The difficulty with this site is that it asks for several kinds of chemistry within a small area. One part is a helix surface where charged side chains sit beside greasy ones. It runs into a loop that offers mostly backbone and small side chains, and a strand end with a lysine lies close by. A binder has to bury the greasy part, answer the charges and fit closely against the loop.

The target is an OST-HTH/LOTUS domain-containing protein from Frankiaceae, and the binder is an antibody Fv. Every structure and every outcome here comes from computation; nothing has been tested at the bench.

Target sequence: MPSPDADTPQVAVAAPPKKRKKAKTTPVAPPTRATTAELRADTALVSRLREAVMANVGPDGWTHLSAVGSAIRKHPAVVLKTYGYSRLKDLMVATDLFELQRNGSGTSGPVHARVK
Starting heavy and light chains: VH: DVQLQESGPSLVKPSQTLSLTCSVTGDSITSGLWSWIRKFPGNRLEYMGYVNNIGSIYYNPSLKSRISITRDTSKNQYYLDLNSVTTEDTATYYCANLSKGYWGQGTLVTVSA VL: DIVLTQSPATLSVTPGNSVSLSCRASQSVNELLHWYQQKSHESPRLLIKYVNELMSGIPSRFSGSGSGTDFTLSINSVETEDFGMYFCQQLRNLPWTFGGGTKLEIK

Co-folded model of the target and the binder:
């Protein structure tokens, strides 16, 4: 049963629900994205992401996101869907523990990460 | 248990090449980031460079023209070559995996005529 | 290169007292700051990752704090095995750099 009150969505509001809720309460609902607070509290996830970035750092200090993905898949403990994400980039952004940028002159090219 | 062990000469003459081996047991050098770090007399630590998970290399720019880091995955070893050494290269040299927190015991290399 | 300045260079303390060791960065390193202990004739031992994450097996009397450019390692009730050198390391920008160290010695 969804929790009722102050931090729970209300039926009385017709506005579209937020695409992602901050961690205030935890109603029973369709799969929701883990919040920043929930992701950071998962110390195993944070440690594995930091390790994957560190282990694959390039000489400019940035890590190809594909290398992070490959490192995570070698260790079967990280399943993006468990956290409500389909793309690793979005999960890493949501932790607020990494900087992400695209190569090249703006928003095109492969994504790179470093520990924030 | 993961162990890192440095090996090589303890005395090298100026202008020669200092060559060290890091032997790793208990983990694969294709996992993690494998570094060389040195400690000078007077307790100053310098990060020298690394070989990463996939074999990509970084060198500290202060050493770039003189340093080479290589690896042999079949022996689970990685190597440091430092060319054209001077007495200022006298230091204790460590191999380390910084992402996992493992350090070798260190080896003192003295550069002296 | 990011310069890390540790102070004091030497800190004399009677066992049982508490101490704080300072590490200051020449530019922000966010939370990418580690602390190491190195005793005589030993290799460095990682105590704390990312400012305040205590490594497994390190006594709870050790703690870290700070962010950006100003960081502190605290030892509550110093024990005799705590004497030695302490180094901070930043991992924000390559080349990664270490502080000059603080020697913790018996008073």
């Amino acid at each position: 049963m969804p929790s009722p009150d102050a931090d729970t969505p209300q039926v009385a509001v017709a506005a579209p629900p937020k695409k992602r809720k901050k961690a205030k309460t935890t109603p029973v609902a369709p799969p929701t994205r883990a919040t920043t607070a929930e992701l950071r509290a998962d110390t195993a996830l944070v440690s594995r992401l930091r390790e994957a970035v560190m282990a694959n750092v390039g000489p400019d200090g940035w890590t190809h996101l594909s290398a992070v993905g490959s490192a995570i898949r070698k260790h079967p403990a990280v399943v993006l869907k468990t956290y409500g994400y389909s793309r690793l980039k979005d999960l890493m952004v949501a932790t607020d523990l990494f900087e992400l940028q695209r190569n090249g002159s703006g928003t095109s090219g492969p994504v790179h990460a470093r520990v924030k | 248990d993961v162990q890192l062990q440095e090996s090589g000469p303890s005395l090298v003459k100026p202008s020669q090449t200092l060559s060290l081996t890091c032997s790793v047991t208990g983990d694969s050098i294709t996992s993690g980031l494998w570094s060389w770090i040195r400690k000078f007399p007077g307790n100053r630590l310098e990060y020298m460079g690394y070989v990463n998970n996939i074999g990509s290399i970084y060198y500290n720019p202060s050493l770039k023209s003189r340093i080479s880091i290589t690896r042999d995955t079949s022996k689970n070893q990685y190597y440091l070559d430092l060319n054209s050494v001077t007495t200022e290269d006298t230091a204790t040299y460590y191999c380390a995996n910084l992402s996992k927190g493992y350090w070798g015991q260190g080896t003192l290399v003295t550069v002296s005529a | 290169d990011i310069v890390l300045t540790q102070s004091p260079a030497t800190l004399s303390v009677t066992p049982g007292n508490s101490v704080s060791l300072s590490c200051r960065a020449s530019q922000s390193v966010n939370e990418l700051l580690h602390w190491y202990q190195q005793k005589s004739h030993e290799s460095p031992r990682l105590l704390i990752k990312y400012v305040n994450e205590l490594m497994s097996g390190i006594p709870s009397r050790f703690s870290g704090s700070g962010s950006g450019t100003d960081f502190t390692l605290s030892i509550n009730s110093v024990e005799t095995e705590d004497f030695g050198m302490y180094f901070c390391q930043q991992l924000r920008n390559l080349p990664w750099t270490f502080g000059g160290g603080t020697k913790l010695e018996i008073k």

Residues are numbered sequentially along each chain, not by an antibody scheme. On the target, R50, E51, M54 and A55 are on the helix, N56 to P59 form the loop, and V115 and K116 are at the strand end. In the starting model, heavy-chain L33, Y50, N52 and N53 cover A55 and the loop, while S99 and K100 reach M54 and E51. Light-chain Y50 and E53 meet the target's R50, L32 lies on V115 and K116, and L91 and W96 touch M54. The template below always means the best design so far.

The first variant combines heavy-chain Y50G with light-chain Y50R + L94Y. Heavy-chain Y50 packs against V57 and hydrogen-bonds to the backbone of V57 and G58. Light-chain Y50 lies on the target's R50, and L94 only grazes the loop. Predicted affinity decreases sharply, so the template stays. The model settles on no reliable arrangement, leaving no new contacts to read. Light-chain Y50R sets one positive charge against another, which may contribute, but the three substitutions can't be separated.

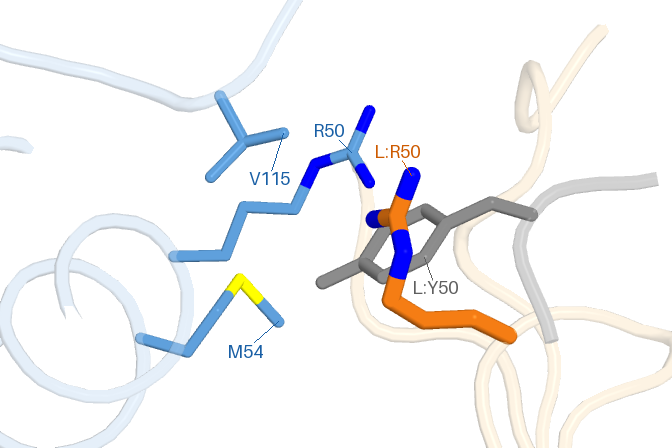
Light-chain Y50R, with the old side chain in gray, the new one in orange and target residues R50, M54 and V115 in blue. These views use one predicted model apiece and draw its polar contacts as dashes; the text counts only contacts that most of the models share.

Next is a single substitution, heavy-chain S99F. This CDR-H3 serine sits against M54 and has little side chain to offer. Computed binding goes up, and the variant becomes the template. F99 now covers E51, M54 and A55, and light-chain L32 and Y50 both gain contact with M54. Some contacts disappear, including the backbone-to-backbone hydrogen bond between heavy-chain N53 and A55. The likely gain is the larger greasy surface that phenylalanine lays over M54 and A55.

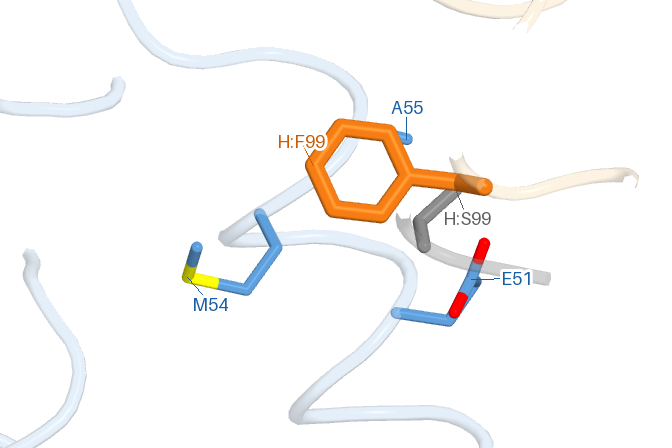
Heavy-chain S99F beside target residues E51, M54 and A55.

Heavy-chain F99M + light-chain Y50M puts methionine at two aromatic positions. F99 spans E51, M54 and A55; light-chain Y50 packs on R50 and M54 and hydrogen-bonds to E51. Predicted affinity is lower, and the template is kept. M99 holds on to M54 only, and light-chain M50 to R50 only. Methionine is greasy but has neither an aromatic ring nor a hydroxyl, which fits the narrower contacts, though the pair can't be split.

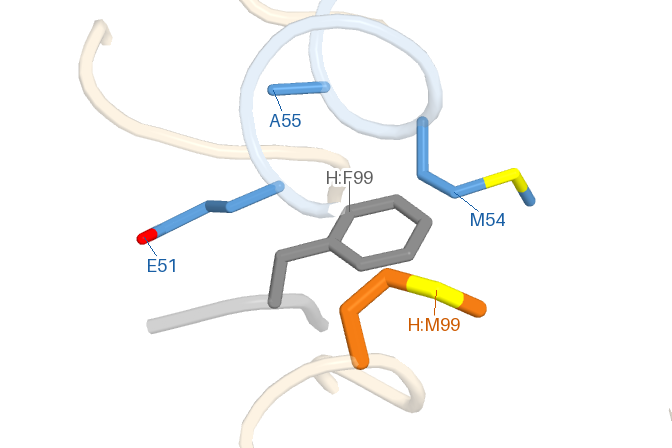
Heavy-chain F99M beside target residues E51, M54 and A55.

Heavy-chain L33F + light-chain L32D changes two leucines. The heavy-chain one rests on A55, the light-chain one on M54 and V115. Predicted binding is greatly reduced, and the template stands. The model gives no dependable pose for the variant. Aspartate brings a charge to a spot where leucine was meeting greasy side chains, a plausible cost, but L33F may matter as much.

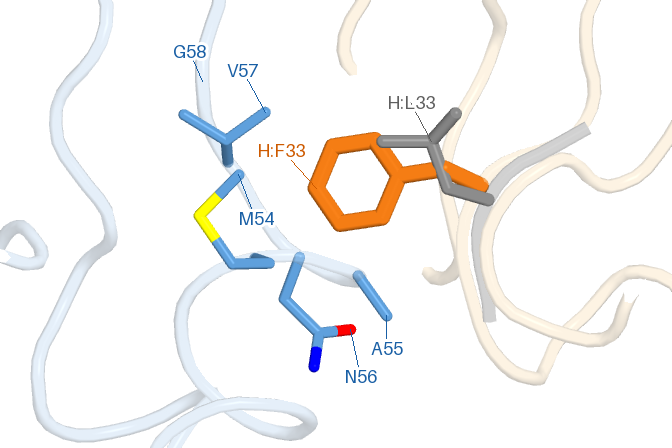
Heavy-chain L33F, laid onto the earlier design's pose, with target residues M54, A55, N56, V57 and G58.

The next variant joins heavy-chain N52V to light-chain N30D + L94T. N52 hydrogen-bonds to the backbone of N56 and V57, N30 hydrogen-bonds to the backbone of K116 and packs on it, and L94 only brushes the loop. Predicted affinity falls a long way, and the template is unchanged. Again the interface can't be modelled with confidence. Valine's side chain can't form hydrogen bonds, so N52V probably gives up that link to the loop; how much each substitution costs is unknown.

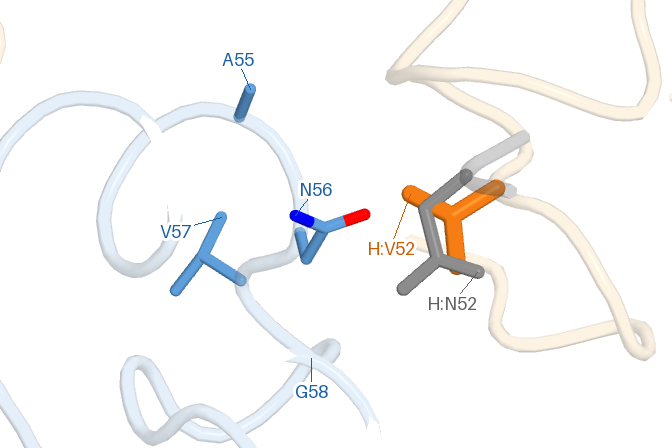
Heavy-chain N52V, laid onto the earlier design's pose, with target residues A55, N56, V57 and G58.

Heavy-chain I29D + I54L comes with light-chain E53Q. Neither isoleucine has a steady contact with the target, while E53 forms a salt bridge with the target's R50. Predicted affinity increases, and this variant is the new template. The pose shifts: L54 packs on N56, Q53 hydrogen-bonds to S47, and heavy-chain N52 and S56 hydrogen-bond to the backbone of A55 and V57 respectively. Heavy-chain Y50 loses its backbone hydrogen bonds. Light-chain E31 now pairs with R50, which may be why losing the charge at position 53 is tolerated. D29 still touches nothing steadily, and no single substitution can claim the gain.

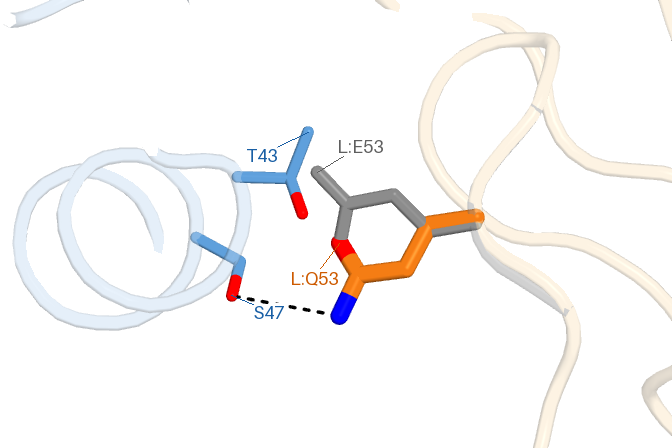
Light-chain E53Q, with the old binder laid onto the new pose, beside target residues T43 and S47.

Three heavy-chain substitutions follow together, G32L + L33N + F99Y. G32 barely reaches A55, L33 packs on it, and F99 covers E51, M54 and A55. Computed binding goes down heavily, and the template remains. No trustworthy pose emerges. One possible reason is crowding, since G32L puts a bulky side chain where there was none, but the other two changes could be responsible.

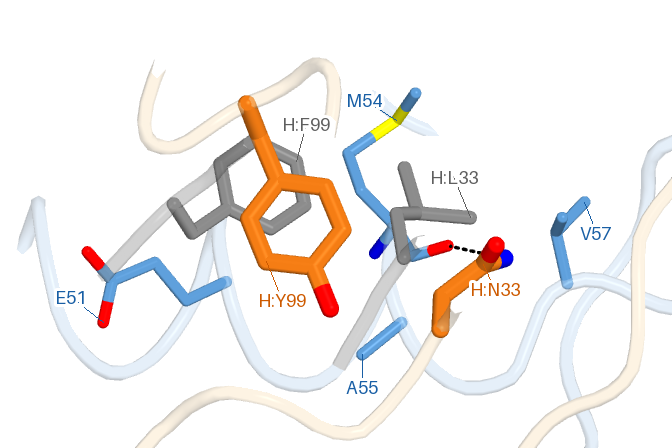
Heavy-chain F99Y and L33N beside target residues E51, M54, A55 and V57.

Heavy-chain L33F + F99Q alters the two residues that share A55, with F99 also reaching E51 and M54. Predicted affinity is far lower, and the template holds its place. The placement is too uncertain to list contacts. Glutamine is polar and lacks the ring that covers M54 and A55, so F99Q is a reasonable suspect, with L33F not excluded.

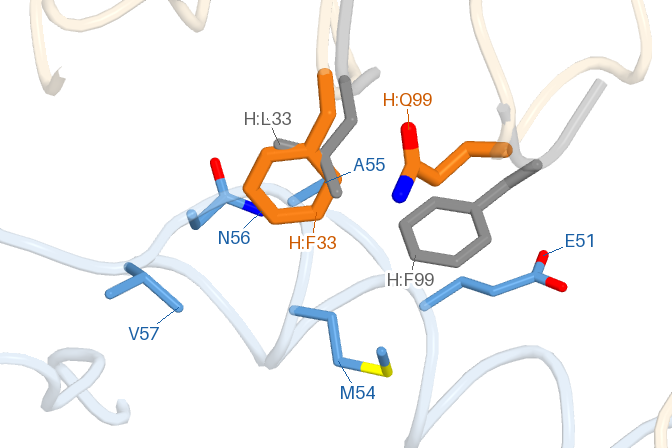
Heavy-chain L33F and F99Q, laid onto the earlier design's pose, with target residues E51, M54, A55, N56 and V57.

Heavy-chain S56Y + G101D is next. S56 hydrogen-bonds to the backbone of V57 and packs on G58, whereas G101 has no steady contact. Predicted binding is improved, and the template now carries both substitutions. Y56 spreads over G58 and P59, and light-chain Y50 regains M54, at the cost of the hydrogen bond from N52 to the backbone of A55. Tyrosine's larger aromatic surface probably suits this glycine-proline stretch. D101 still makes no steady contact, so its share is unclear.

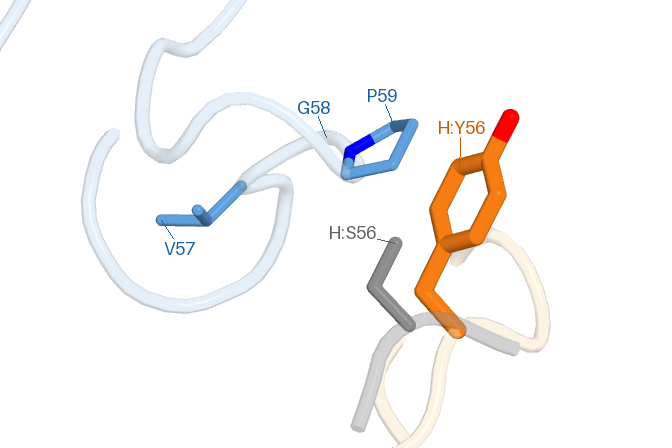
Heavy-chain S56Y beside target residues V57, G58 and P59.

Heavy-chain L33Q + N53S is combined with light-chain L54R. L33 packs on A55, N53 shares a backbone-to-backbone hydrogen bond with A55, and light-chain L54 touches nothing steadily. Predicted affinity is essentially unchanged, and the template is not replaced. Q33 still packs on A55 and adds a hydrogen bond to the backbone of M54, while S53 only skims N56. The new hydrogen bond may offset the lost one; R54 remains without steady contact.

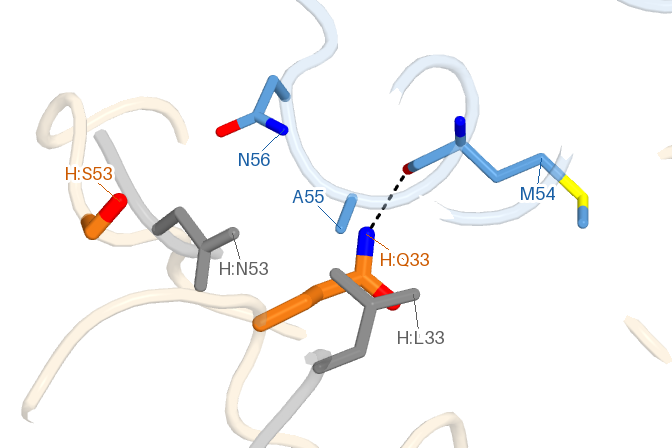
Heavy-chain L33Q and N53S beside target residues M54, A55 and N56.

This variant enlarges three side chains, with heavy-chain N53Y + Y56W and light-chain N30Y. N53 has its backbone link to A55, Y56 lies on G58 and P59, and N30 hydrogen-bonds to the backbone of K116. Computed binding drops steeply, and the template is retained. The model can't place the variant reliably. The added bulk may not fit against the loop and strand end, but which position suffers is not resolved.

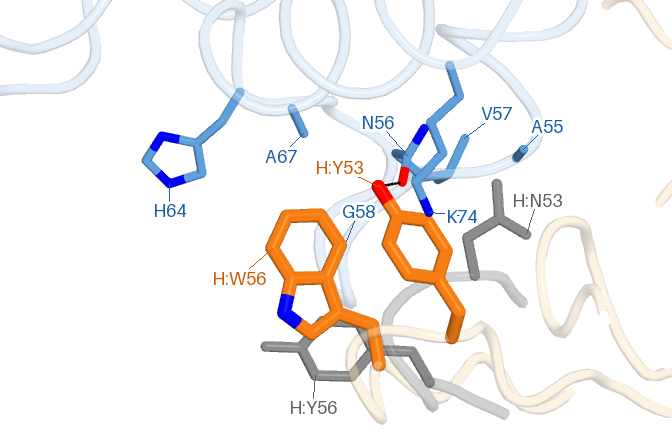
Heavy-chain Y56W and N53Y beside target residues A55, N56, V57, G58, H64, A67 and K74.

Heavy-chain L33Y stands alone, replacing the leucine that packs on A55. Predicted affinity is much lower, and the template stays put. The binder adopts a different pose, in which Y33 packs on A41 and D42 and hydrogen-bonds to the backbone of E38 and D42. Tyrosine is probably too large for leucine's place beside A55. With nothing else changed, the loss belongs to this substitution.

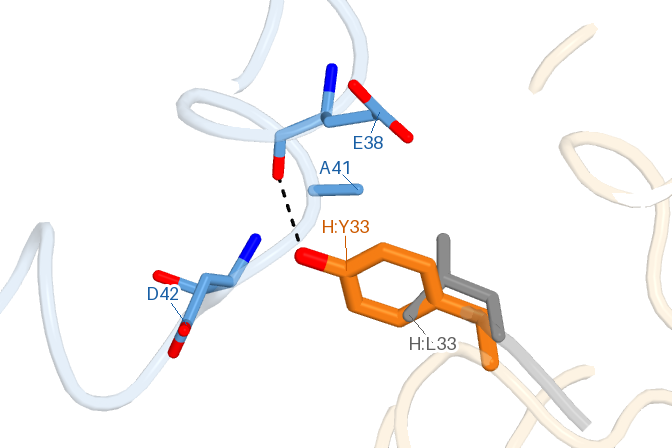
Heavy-chain L33Y, with the old binder laid onto the new pose, beside target residues E38, A41 and D42.

Light-chain N30K + Y50N keeps to one chain. N30 hydrogen-bonds to the backbone of K116, and Y50 packs on S47, R50, E51 and M54 while hydrogen-bonding to E51. Predicted binding is severely reduced, and the template is kept. There is no well-defined pose to inspect. N30K brings a positive charge close to K116, a likely source of repulsion, although losing the tyrosine could weigh just as much.

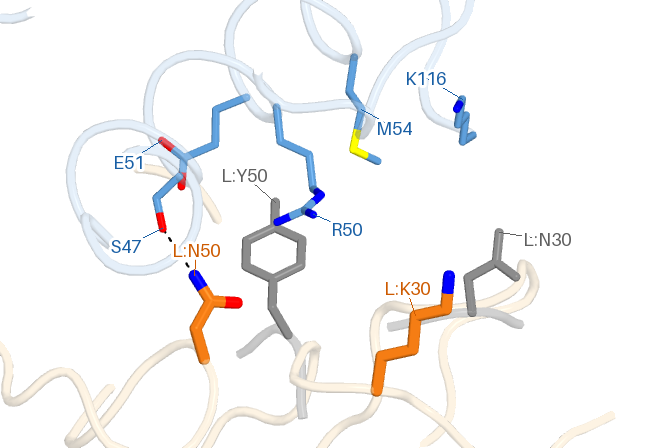
Light-chain Y50N and N30K beside target residues S47, R50, E51, M54 and K116.

Heavy-chain G32L returns here with light-chain L32G + Y50L. G32 just reaches A55, light-chain L32 packs on R50 and V115, and Y50 has the broad contacts described above. Predicted affinity plunges, and the template is untouched. The modelled interface is not defined well enough to read. Glycine has no side chain to cover V115, so L32G probably costs something, with the remainder unassigned.

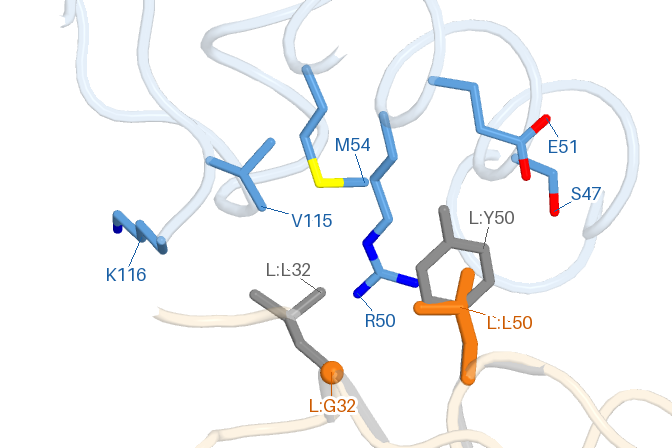
Light-chain Y50L and L32G, laid onto the earlier design's pose, with target residues S47, R50, E51, M54, V115 and K116.

Heavy-chain Y50I + N53H goes with light-chain L32S. Heavy-chain Y50 now has only a light touch on V57, N53 keeps its backbone link to A55, and L32 packs on R50 and V115. Computed binding goes down by a wide margin, and the template survives. I50 has no steady contact, H53 hardly meets A55, and S32 hydrogen-bonds to the backbone of K116. Elsewhere, L54, Y56 and light-chain K49 lose contacts with N56, G58 and E51. Serine is small and polar, so it probably can't replace leucine's packing, but the trio hides each share.

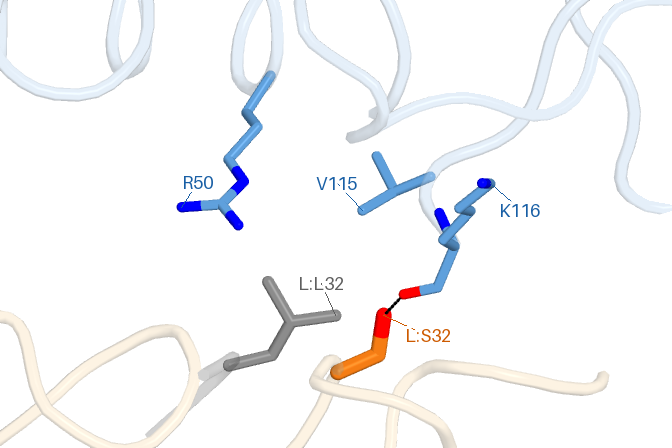
Light-chain L32S beside target residues R50, V115 and K116.

Light-chain K49E changes one framework residue, a lysine in a salt bridge with E51. Predicted affinity decreases greatly, and the template is not displaced. E49 hydrogen-bonds to S47 instead, and light-chain Y50 loses both its hydrogen bond to E51 and its packing on M54. The reversed charge now faces the negative E51, which likely explains the loss, and here no other substitution shares the blame.

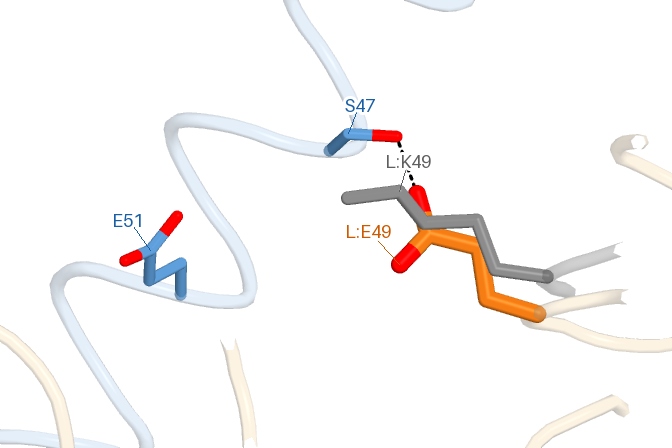
Light-chain K49E beside target residues S47 and E51.

The best design overall is therefore the template that came out of S56Y + G101D, which also carries heavy-chain S99F, I29D and I54L and light-chain E53Q. Its predicted affinity is far higher than that of the starting design.

Final heavy and light chains: VH: DVQLQESGPSLVKPSQTLSLTCSVTGDSDTSGLWSWIRKFPGNRLEYMGYVNNLGYIYYNPSLKSRISITRDTSKNQYYLDLNSVTTEDTATYYCANLFKDYWGQGTLVTVSA VL: DIVLTQSPATLSVTPGNSVSLSCRASQSVNELLHWYQQKSHESPRLLIKYVNQLMSGIPSRFSGSGSGTDFTLSINSVETEDFGMYFCQQLRNLPWTFGGGTKLEIK

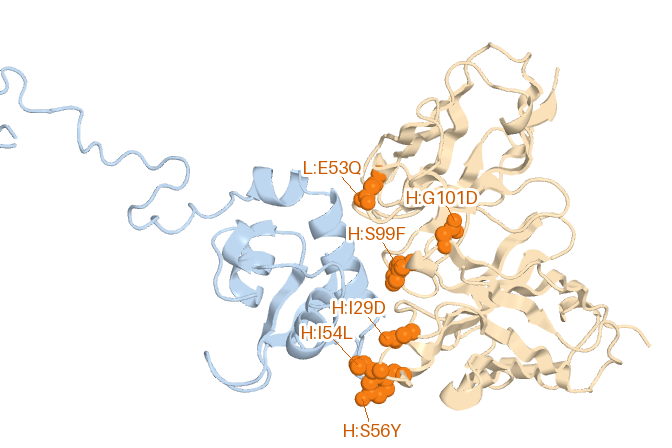
The whole final complex, with the target in pale blue, the binder in pale orange and the side chains that differ from the start as orange spheres.

So what does this target want? The predictions favor a large aromatic at heavy-chain 99 over M54 and A55. Phenylalanine beats serine there on its own, and variants with methionine, tyrosine or glutamine all do worse, though always with other changes. At heavy-chain 33, keep the side chain moderate in size. Leucine works, glutamine appears in a variant that breaks even, and tyrosine alone is badly unfavorable. Against the loop, tyrosine at heavy-chain 56 is a good choice for G58 and P59, and asparagine at 52 supplies a hydrogen bond to the backbone of V57.

On the light chain, the predictions favor a positive charge at 49 to face E51, the clearest charge lesson here. They also favor tyrosine at 50, which combines packing with a hydrogen bond to E51, leucine at 32 against R50 and V115, and asparagine at 30 for the backbone of K116. Every replacement tried at those last three positions sits in a losing variant, but never alone, so treat them as sensible defaults. E31 can supply the negative partner for the target's R50 when position 53 is glutamine.

Avoid a negative charge facing E51 and an oversized side chain at heavy-chain 33. Be wary of adding positive charge near R50 or K116, and of filling the glycine at heavy-chain 32, since those changes appear only in losing combinations.